Client: What surface of the target does this antibody Fv cover?

Consultant: A mostly helical face, with an adjoining loop, of a bacterial chemoreceptor zinc-binding domain-containing protein. Every structure and outcome here is a computed view of the interface, not a laboratory measurement.

Client: The target sequence is: MDFDEAIKAHSAWKMKLSKYLKKPDGSLKASEIQVDNKCALGQWIYGEGAKHSSHAEFTTLKAEHARFHKAAAQVVQKADSGQDTSEETSLGAKSEFASASSSVVSAIMAIRRKAQ

The starting design is: VH: EVQLVESGGGLVQPGGSLRLSCAASGFTFSSSWMNWVRQAPGKGLEWVGEINTKPNGGTTHYAESVKGRFTISRDDSKNSLYLQMNSLKTEDTAVYYCARLLFFFFDDSYGGLDSAPWGQGTTVTVSS VL: DIVMTQTPLSLSVTPGQPASISCKSSQSLHYSGLGDLLNWVLQKPGQSPQRLIYEGSYRYSGVPDRFSGSGSGTDFTLKISRVEAEDVGVYYCMQILKLPTFGQGTKLEIK

The two are predicted to dock like this:
């Protein structure tokens, strides 16, 4: 799986998460989400992407993607307990989830800048 | 409230140098990808350059019109962005803005965009 | 560099009437998974630029719904359904797919 396809899958997964948080139905498991090497972007990071391991942008992507998965798992746990998650995911949120999500996209764009 | 305040502009002769500063507040500067944008009198906006975060290598990129003459740096402990301008030309006469141009992770699923404004700008005049 | 071309460069509109601004890029701005990396910016007279639209069609917080963005790939349009006096200024498109570049700007005036 190449980098662009991994990014597309990551964005699609974020949309699936958004729908889940609005109406949790048990289809997502926090323990599975916490693992950062099973999603398409994670498989690229630990697979073909690892050839970029000497680059700061790749190191940042790997770390922030792991942080995103941990934060996403915590938000899913909160939603599964019936709690409102809008503070973590709303416009201008300063949560770990919002910060990590933004950092992943920033690192993706930084890698693209270098490849150009 | 998010603020970006530029300073250090002034009148300088061709071939001279100036250093611009941008003071940031109200957001996490150290995790922000920062830019300089300029506007010549009566003209449109022109991107000057960018500096990434230190975790992303602190990498800089420049417009061809300024490459080799301008240097962007940052001091995260002071929440400050800098533009060192050397070998100035009359074509460099402009209002210079610091800005956050790359907005990521804003869709219906995860909240909205950071509303960080552009700064007010600082004027550089290069004239003999 | 990606060249951004705006038309028209100047627009004079009667209050309450629609306005339309075209932006064309020399390369597709579509990036799989991130959409069309095209922003619209407004600079009102005597002010710093302010954000209007991101990813070709999404409004920033606080932007009135009379502003809409459309298009994809290389062809983008900003529409104002009913122009108001506060809409006066210069509109720029900007791409962030590569090193950022701006269109020439479109000056909107009330006649």
């Amino acid at each position: 799986m190449d980098f662009d396809e991994a990014i597309k899958a990551h964005s699609a997964w974020k949309m699936k998460l958004s729908k889940y948080l609005k109406k949790p139905d048990g289809s997502l498991k926090a323990s599975e989400i916490q693992v950062d090497n099973k999603c398409a972007l994670g498989q690229w990071i630990y697979g073909e992407g690892a050839k970029h391991s000497s680059h700061a942008e790749f190191t940042t992507l790997k770390a922030e993607h792991a942080r995103f998965h941990k934060a996403a798992a915590q938000v899913v746990q909160k939603a599964d307990s019936g709690q409102d998650t809008s503070e973590e995911t709303s416009l201008g949120a300063k949560s770990e989830f919002a910060s990590a999500s933004s950092s992943v996209v920033s690192a993706i764009m930084a890698i693209r800048r270098k490849a150009q | 409230e998010v603020q970006l305040v530029e300073s250090g502009g002034g009148l300088v002769q061709p071939g001279g140098s100036l250093r611009l500063s941008c003071a940031a507040s109200g957001f996490t500067f150290s995790s922000s990808w920062m830019n300089w944008v300029r506007q010549a009198p009566g003209k449109g906006l022109e991107w000057v350059g960018e500096i990434n975060t230190k975790p992303n290598g602190g990498t800089t990129h420049y417009a061809e019109s300024v490459k080799g003459r301008f240097t962007i740096s940052r001091d995260d402990s002071k929440n400050s962005l800098y533009l060192q301008m050397n070998s100035l030309k009359t074509e460099d006469t402009a209002v210079y803005y610091c800005a956050r141009l790359l907005f990521f992770f804003f869709d219906d699923s995860y909240g909205g965009l950071d509303s960080a404004p552009w700064g007010q700008g600082t004027t550089v005049t290069v004239s003999s | 560099d990606i060249v951004m071309t705006q038309t028209p460069l100047s627009l004079s509109v009667t209050p309450g009437q629609p306005a339309s601004i075209s932006c064309k890029s020399s390369q597709s701005l579509h990036y799989s998974g991130l959409g069309d990396l095209l922003n619209w910016v407004l600079q009102k007279p005597g002010q710093s630029p302010q954000r209007l639209i991101y990813e070709g069609s999404y409004r920033y917080s606080g932007v009135p719904d009379r502003f809409s963005g459309s298009g994809s790939g290389t062809d983008f349009t900003l529409k104002i359904s009913r122009v108001e006096a506060e809409d006066v200024g210069v509109y720029y498109c900007m791409q962030i797919l590569k090193l950022p570049t701006f269109g020439q700007g479109t000056k909107l005036e009330i006649k």

Numbering runs sequentially along each chain. The first trial swaps VH glutamate 50 to glutamine, VH tyrosine 110 to phenylalanine and VL serine 32 to tyrosine. What happens?

Consultant: Each trial is compared with the reference, the best design so far. For now that is the start, which has no reliable placement on the target, so its contacts are unknown. Predicted binding is reduced. The variant is no easier to place, and no single swap can be blamed.

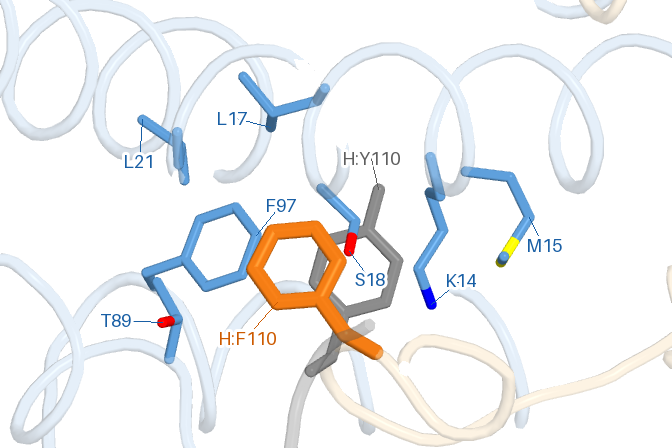
VH tyrosine 110 to phenylalanine near target Lys14, Met15 and Phe97, with the old side chain gray, the new one orange and target residues blue. The close-ups each come from a single predicted structure, whose polar contacts are dashed; only those that persist from model to model count as bonds in the text.

Client: What about VH glutamate 50 to arginine with VL serine 32 to glycine?

Consultant: This is expected to be a weaker binder. It reverses a charge in CDR-H2 and may loosen CDR-L1, but without a trustworthy pose neither effect can be tied to a contact.

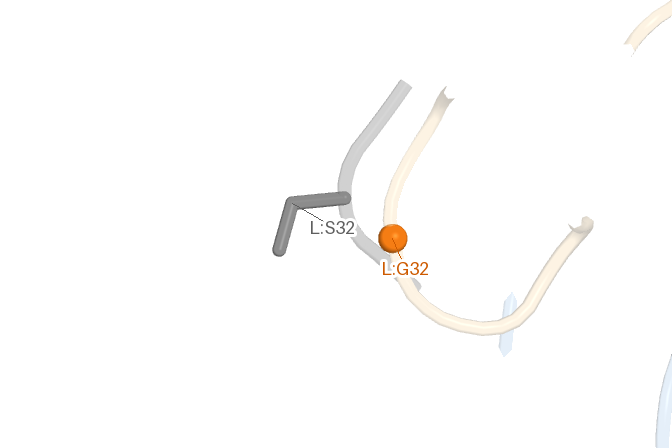
VL serine 32 to glycine, with the old binder laid onto the new pose and no target residue near enough to draw.

Client: And VH glutamate 50 to aspartate with VL serine 32 to tyrosine?

Consultant: Predicted binding is again reduced, and the pose stays uncertain. All three variants lacking VH Glu50 do worse, hinting that its charge and reach both matter, though each carries other swaps.

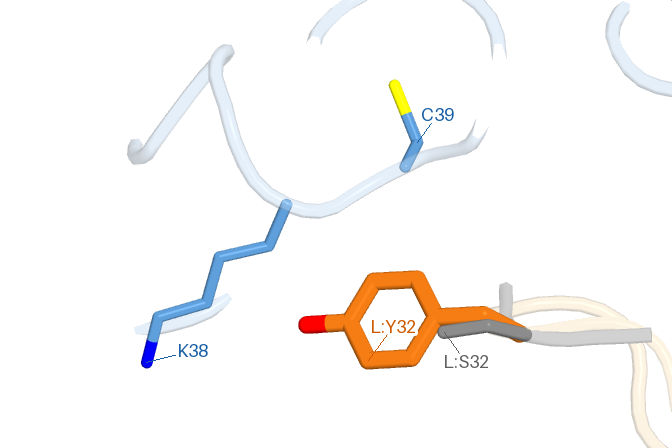
VL serine 32 to tyrosine near target Lys38 and Cys39, with the old binder laid onto the new pose.

Client: How does VH phenylalanine 103 to proline do alone?

Consultant: A weaker binder is expected. Proline removes an aromatic ring and constrains the CDR-H3 backbone, but no dependable contacts explain the result.

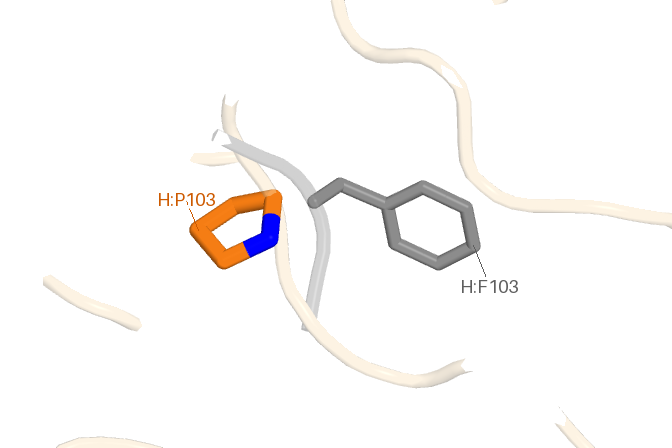
VH phenylalanine 103 to proline, with the old binder overlaid on the new pose and no target residue within drawing range.

Client: And its neighbour, VH leucine 102 to tryptophan?

Consultant: That reduces predicted binding. The larger ring may be hard to accommodate, although the unresolved pose makes that a guess.

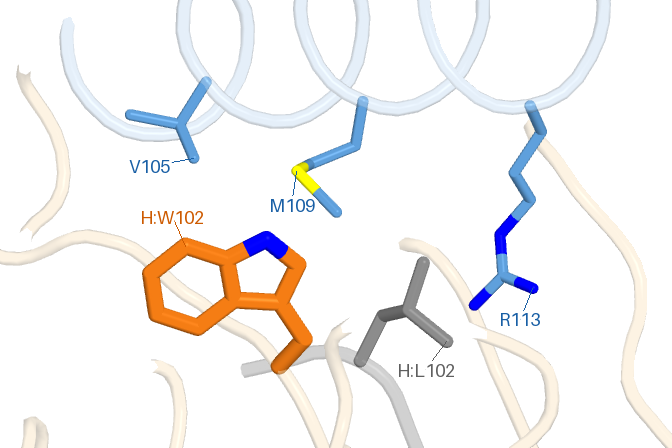
VH leucine 102 to tryptophan, with target Val105, Met109 and Arg113.

Client: What does VL leucine 99 to aspartate do in CDR-L3?

Consultant: Predicted binding is reduced, still without a clear pose. A carboxylate is costlier to bury than leucine, which could matter if this position is covered.

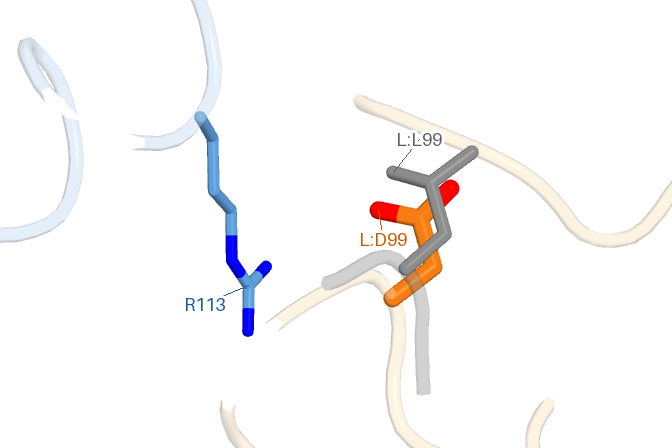
VL leucine 99 to aspartate beside target Arg113.

Client: Suppose we take VH phenylalanine 105 to arginine, VH serine 109 to aspartate and VL isoleucine 96 to leucine.

Consultant: The combination is expected to be a weaker binder. It puts two new charges in CDR-H3, but their partners, if any, are unknown, and the three effects cannot be separated.

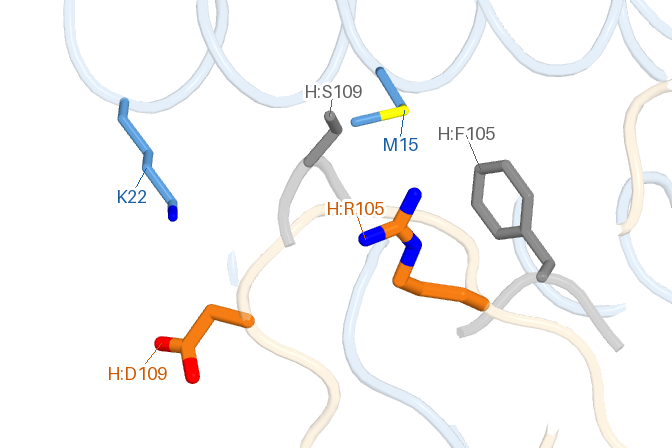
VH serine 109 to aspartate and phenylalanine 105 to arginine near target Met15 and Lys22, with the old binder laid onto the new pose.

Client: What about VH serine 109 to leucine, VL leucine 34 to valine and VL leucine 37 to glutamine?

Consultant: Predicted binding is reduced, so the start remains the reference. Hydrophobic bulk moves from CDR-L1 to CDR-H3, but the placement is too doubtful to supply a reason.

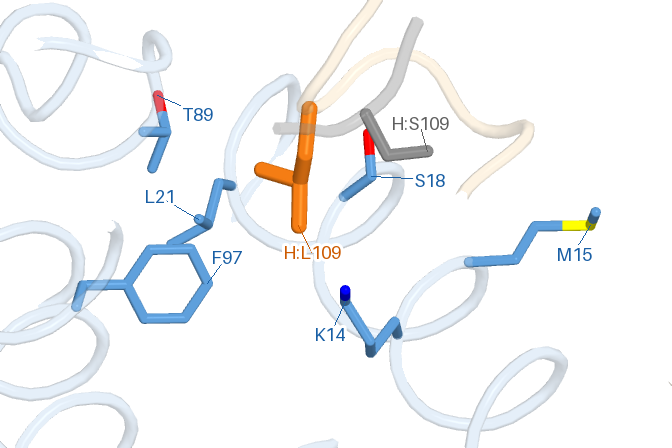
VH serine 109 to leucine, with target Met15, Leu21 and Phe97 among the residues shown.

Client: And VH tyrosine 110 to glycine?

Consultant: The tyrosine, in CDR-H3, has no assignable partner. Predicted binding is improved, and this becomes the reference. The Fv now takes a credible pose, with VH Gly110 hydrogen bonding backbone to backbone with Gly92 in the target's loop. Losing the ring and gaining flexibility probably lets the two main chains approach.

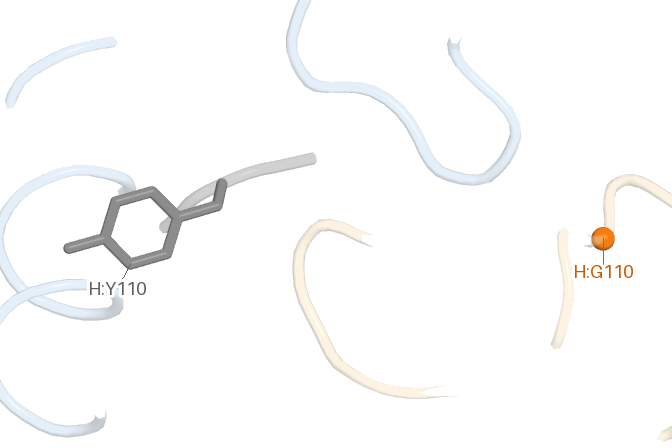
VH tyrosine 110 to glycine, with the old binder laid onto the new pose and no target residue close enough to draw.

Client: Next come VH asparagine 56 to leucine, VH phenylalanine 103 to proline and VL serine 32 to tyrosine. How do they fare?

Consultant: In the reference, VH Asn56 rests against target Thr60 and Ala110, VH Phe103 has no consistent contact, and VL Ser32 lies against target Asp4. The variant is expected to be a stronger binder, and all three swaps carry forward.

The pose shifts. VH Leu56 covers target Glu57, Thr60, Ser106, Ala107 and Ala110, VL Tyr32 meets target Lys8, and VH Pro103 has no steady partner. VH Leu102, Phe104 and Phe105 lose their respective contacts with target Met109, Val105 and Met15. Leucine plausibly suits the patch around the two alanines, but the credit cannot be divided. Both the proline and the tyrosine appear in earlier losing trials, so a swap's value may depend on its background.

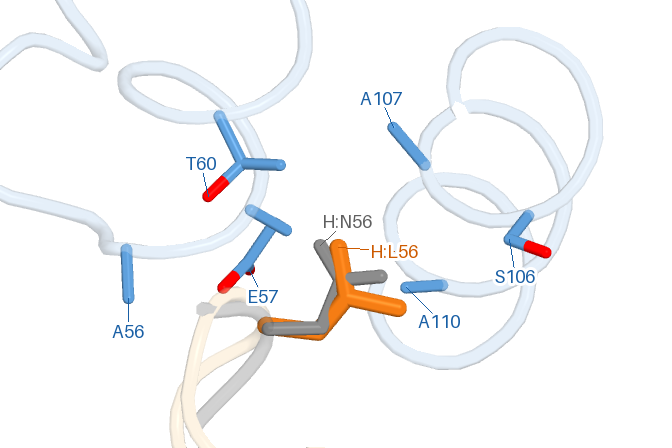
VH asparagine 56 to leucine, with target Glu57, Thr60, Ala107 and Ala110 among its neighbours.

Client: What about VL lysine 98 to glycine?

Consultant: The lysine makes a backbone hydrogen bond to target Arg113 and leans on target Gln116. Predicted binding is essentially unchanged, and the reference stays. Glycine keeps the hydrogen bond and gives up the Gln116 contact, suggesting that the side chain adds little.

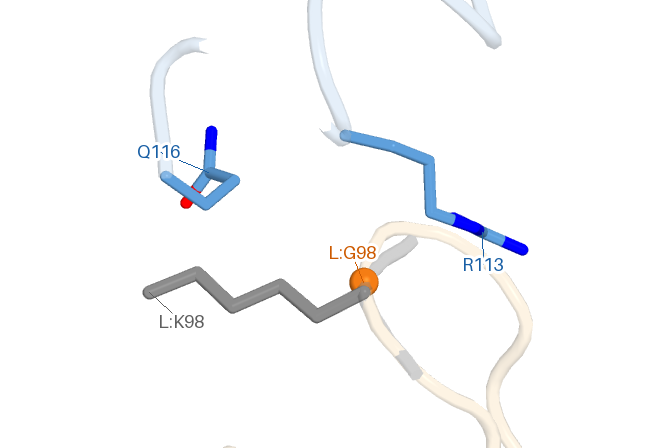
VL lysine 98 to glycine, with target Arg113 and Gln116.

Client: And VH serine 109 to methionine, VH leucine 113 to tyrosine and VL tyrosine 31 to histidine?

Consultant: VH Ser109 has no regular contact, and VH Leu113 only grazes target Leu91, while VL Tyr31 sits against target Ile7, Ile108 and Arg112. Predicted binding is sharply reduced, and the swaps are dropped. The Fv can no longer be placed reliably. Smaller, more polar histidine may cover those isoleucines poorly, but the two bulkier VH residues could equally disturb CDR-H3.

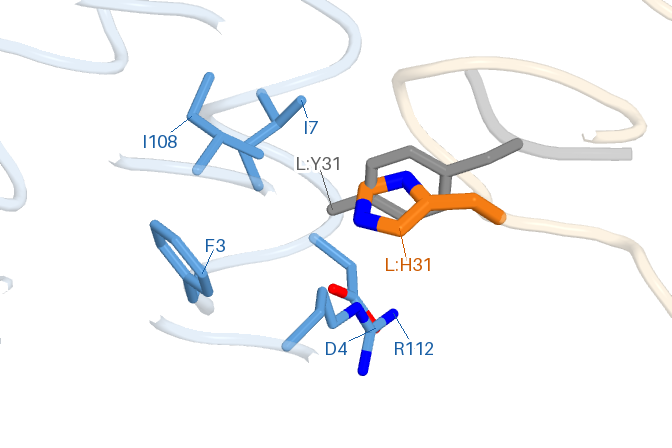
VL tyrosine 31 to histidine, with target residues including Ile7, Ile108 and Arg112.

Client: How about VH proline 55 to lysine?

Consultant: The proline has a backbone hydrogen bond to target Thr60. With lysine, predicted binding is improved, giving a new reference. VH Lys55 keeps that bond, also packs against Thr60, and forms a salt bridge with target Glu64. The likely benefit is a long, positive side chain reaching an acid that proline cannot pair with.

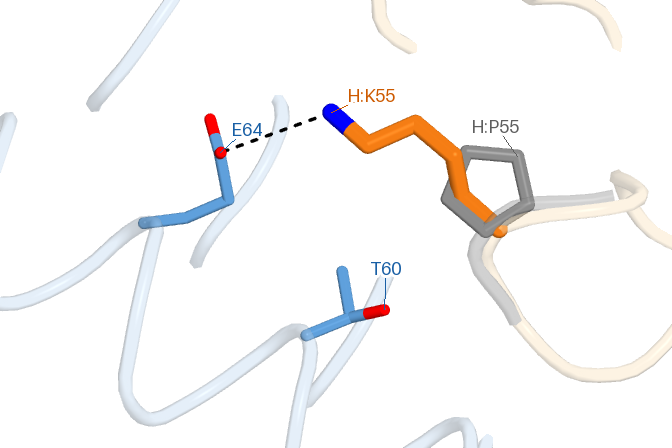
VH proline 55 to lysine, with target Thr60 and Glu64.

Client: What happens with VH leucine 102 to glutamine plus VL lysine 98 to glycine?

Consultant: VH Leu102 now has no lasting target contact, while VL Lys98 still engages target Arg113 and Gln116. A stronger binder is expected, and both swaps join the reference.

VL Gly98 retains only the backbone bond to Arg113. VH Gln102 finds no steady partner, but VH Pro103 gains packing with target Met109 and VH Phe104 with target Val105, while VH Asp108 loses a hydrogen bond to target Ser99. Since the glycine alone is neutral on an earlier reference, glutamine may help by reshaping CDR-H3, though it is never tried alone.

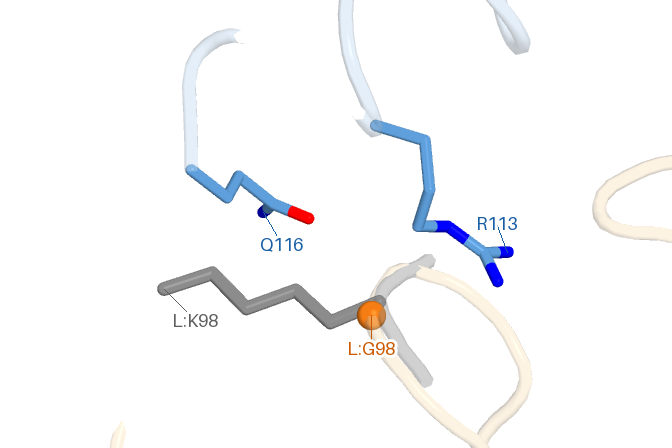
VL lysine 98 to glycine beside target Arg113 and Gln116.

Client: And VH asparagine 52 to threonine, VH glycine 112 to lysine and VL glycine 33 to glutamate?

Consultant: VH Asn52 just brushes target Ala110, VH Gly112 skims target Gly92, and VL Gly33 has a backbone hydrogen bond to target Ser11. Predicted binding is improved, and all three are kept.

VL Glu33 trades that bond for a salt bridge with target Lys14. VH Thr52 has no stable contact, and VH Lys112 remains marginal. Elsewhere, VH Thr59 gains a hydrogen bond to target Glu57, and VL Tyr32 adds packing with target Ile7 and Ser11. Target Ser106 loses its hydrogen bond with VH Trp33 and its contact with VH Leu56, and VH Phe104 leaves target Val105. The new charge pair is a plausible cause, but no trial isolates it.

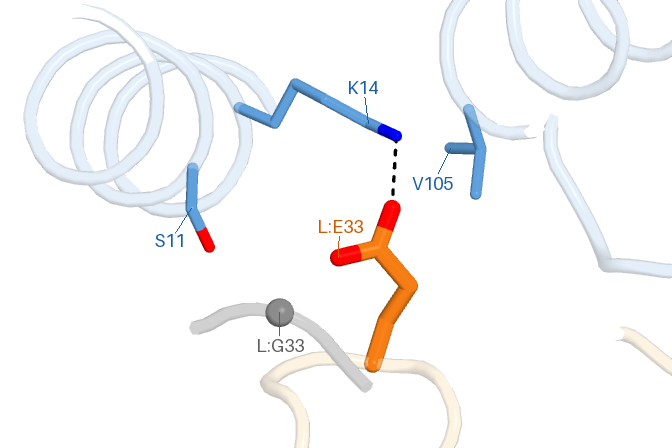
VL glycine 33 to glutamate, with target Ser11, Lys14 and Val105.

Client: What does VH tryptophan 33 to aspartate do?

Consultant: This CDR-H1 tryptophan lies across target Met109, Ala110 and Arg113. The variant is expected to be a much weaker binder and is not kept. No dependable pose remains. Aspartate might seem a good partner for the arginine, but it probably cannot replace the ring's broad nonpolar contact.

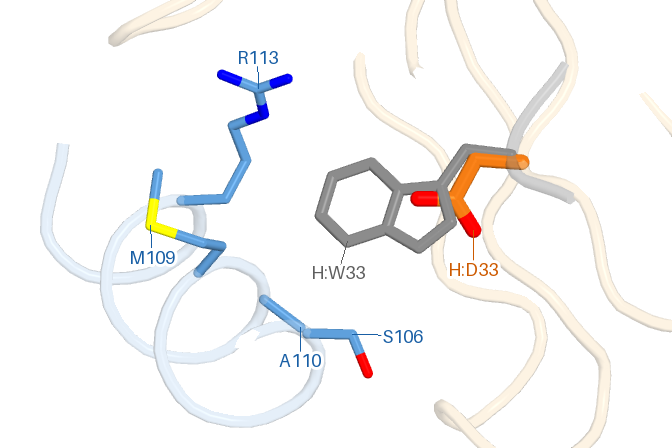
VH tryptophan 33 to aspartate, with the variant laid onto the earlier pose beside target Ser106, Met109, Ala110 and Arg113.

Client: Which design is best overall?

Consultant: The standing reference, whose predicted binding is greatly improved over the start and whose interface is modelled with confidence. It carries VH Thr52, Lys55, Leu56, Gln102, Pro103, Gly110 and Lys112, with VL Tyr32, Glu33 and Gly98.

Its sequence is: VH: EVQLVESGGGLVQPGGSLRLSCAASGFTFSSSWMNWVRQAPGKGLEWVGEITTKKLGGTTHYAESVKGRFTISRDDSKNSLYLQMNSLKTEDTAVYYCARLQPFFFDDSGGKLDSAPWGQGTTVTVSS VL: DIVMTQTPLSLSVTPGQPASISCKSSQSLHYYELGDLLNWVLQKPGQSPQRLIYEGSYRYSGVPDRFSGSGSGTDFTLKISRVEAEDVGVYYCMQILGLPTFGQGTKLEIK

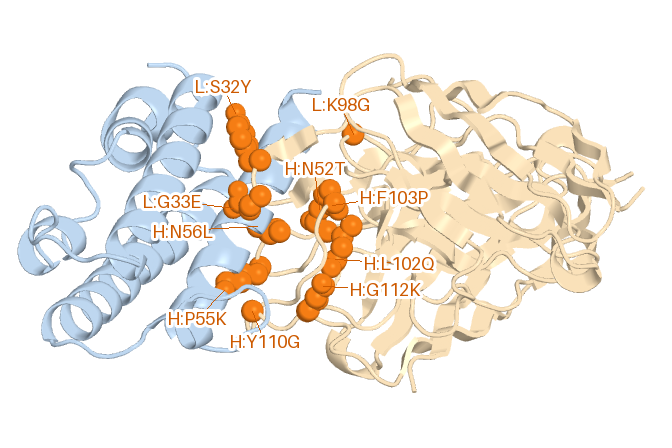
The whole final complex, with the target pale blue, the binder pale orange and side chains that differ from the start as orange spheres.

Client: So what does this target want from a binder?

Consultant: The predictions favor aromatic and aliphatic cover around target Val105, Met109 and Ala110, supplied by VH Trp33, Leu56, Pro103 and Phe106 and by VL Tyr31 and Leu34. They also favor enclosing target Arg113, with an acid at VH 50, packing from VH Trp33, VH His61 and VL Leu99, and backbone hydrogen bonds at VL 97 and 98.

Around that centre, they favor a long positive side chain at VH 55 for target Glu64 and glycine at VH 110 against the target's loop. An acid at VL 33 for target Lys14 and a tyrosine at VL 32 also fit, though their support comes from combined swaps.

They argue against putting a small acid in place of VH Trp33 or VL Leu99 and, less certainly, against replacing VH Glu50 or VL Tyr31.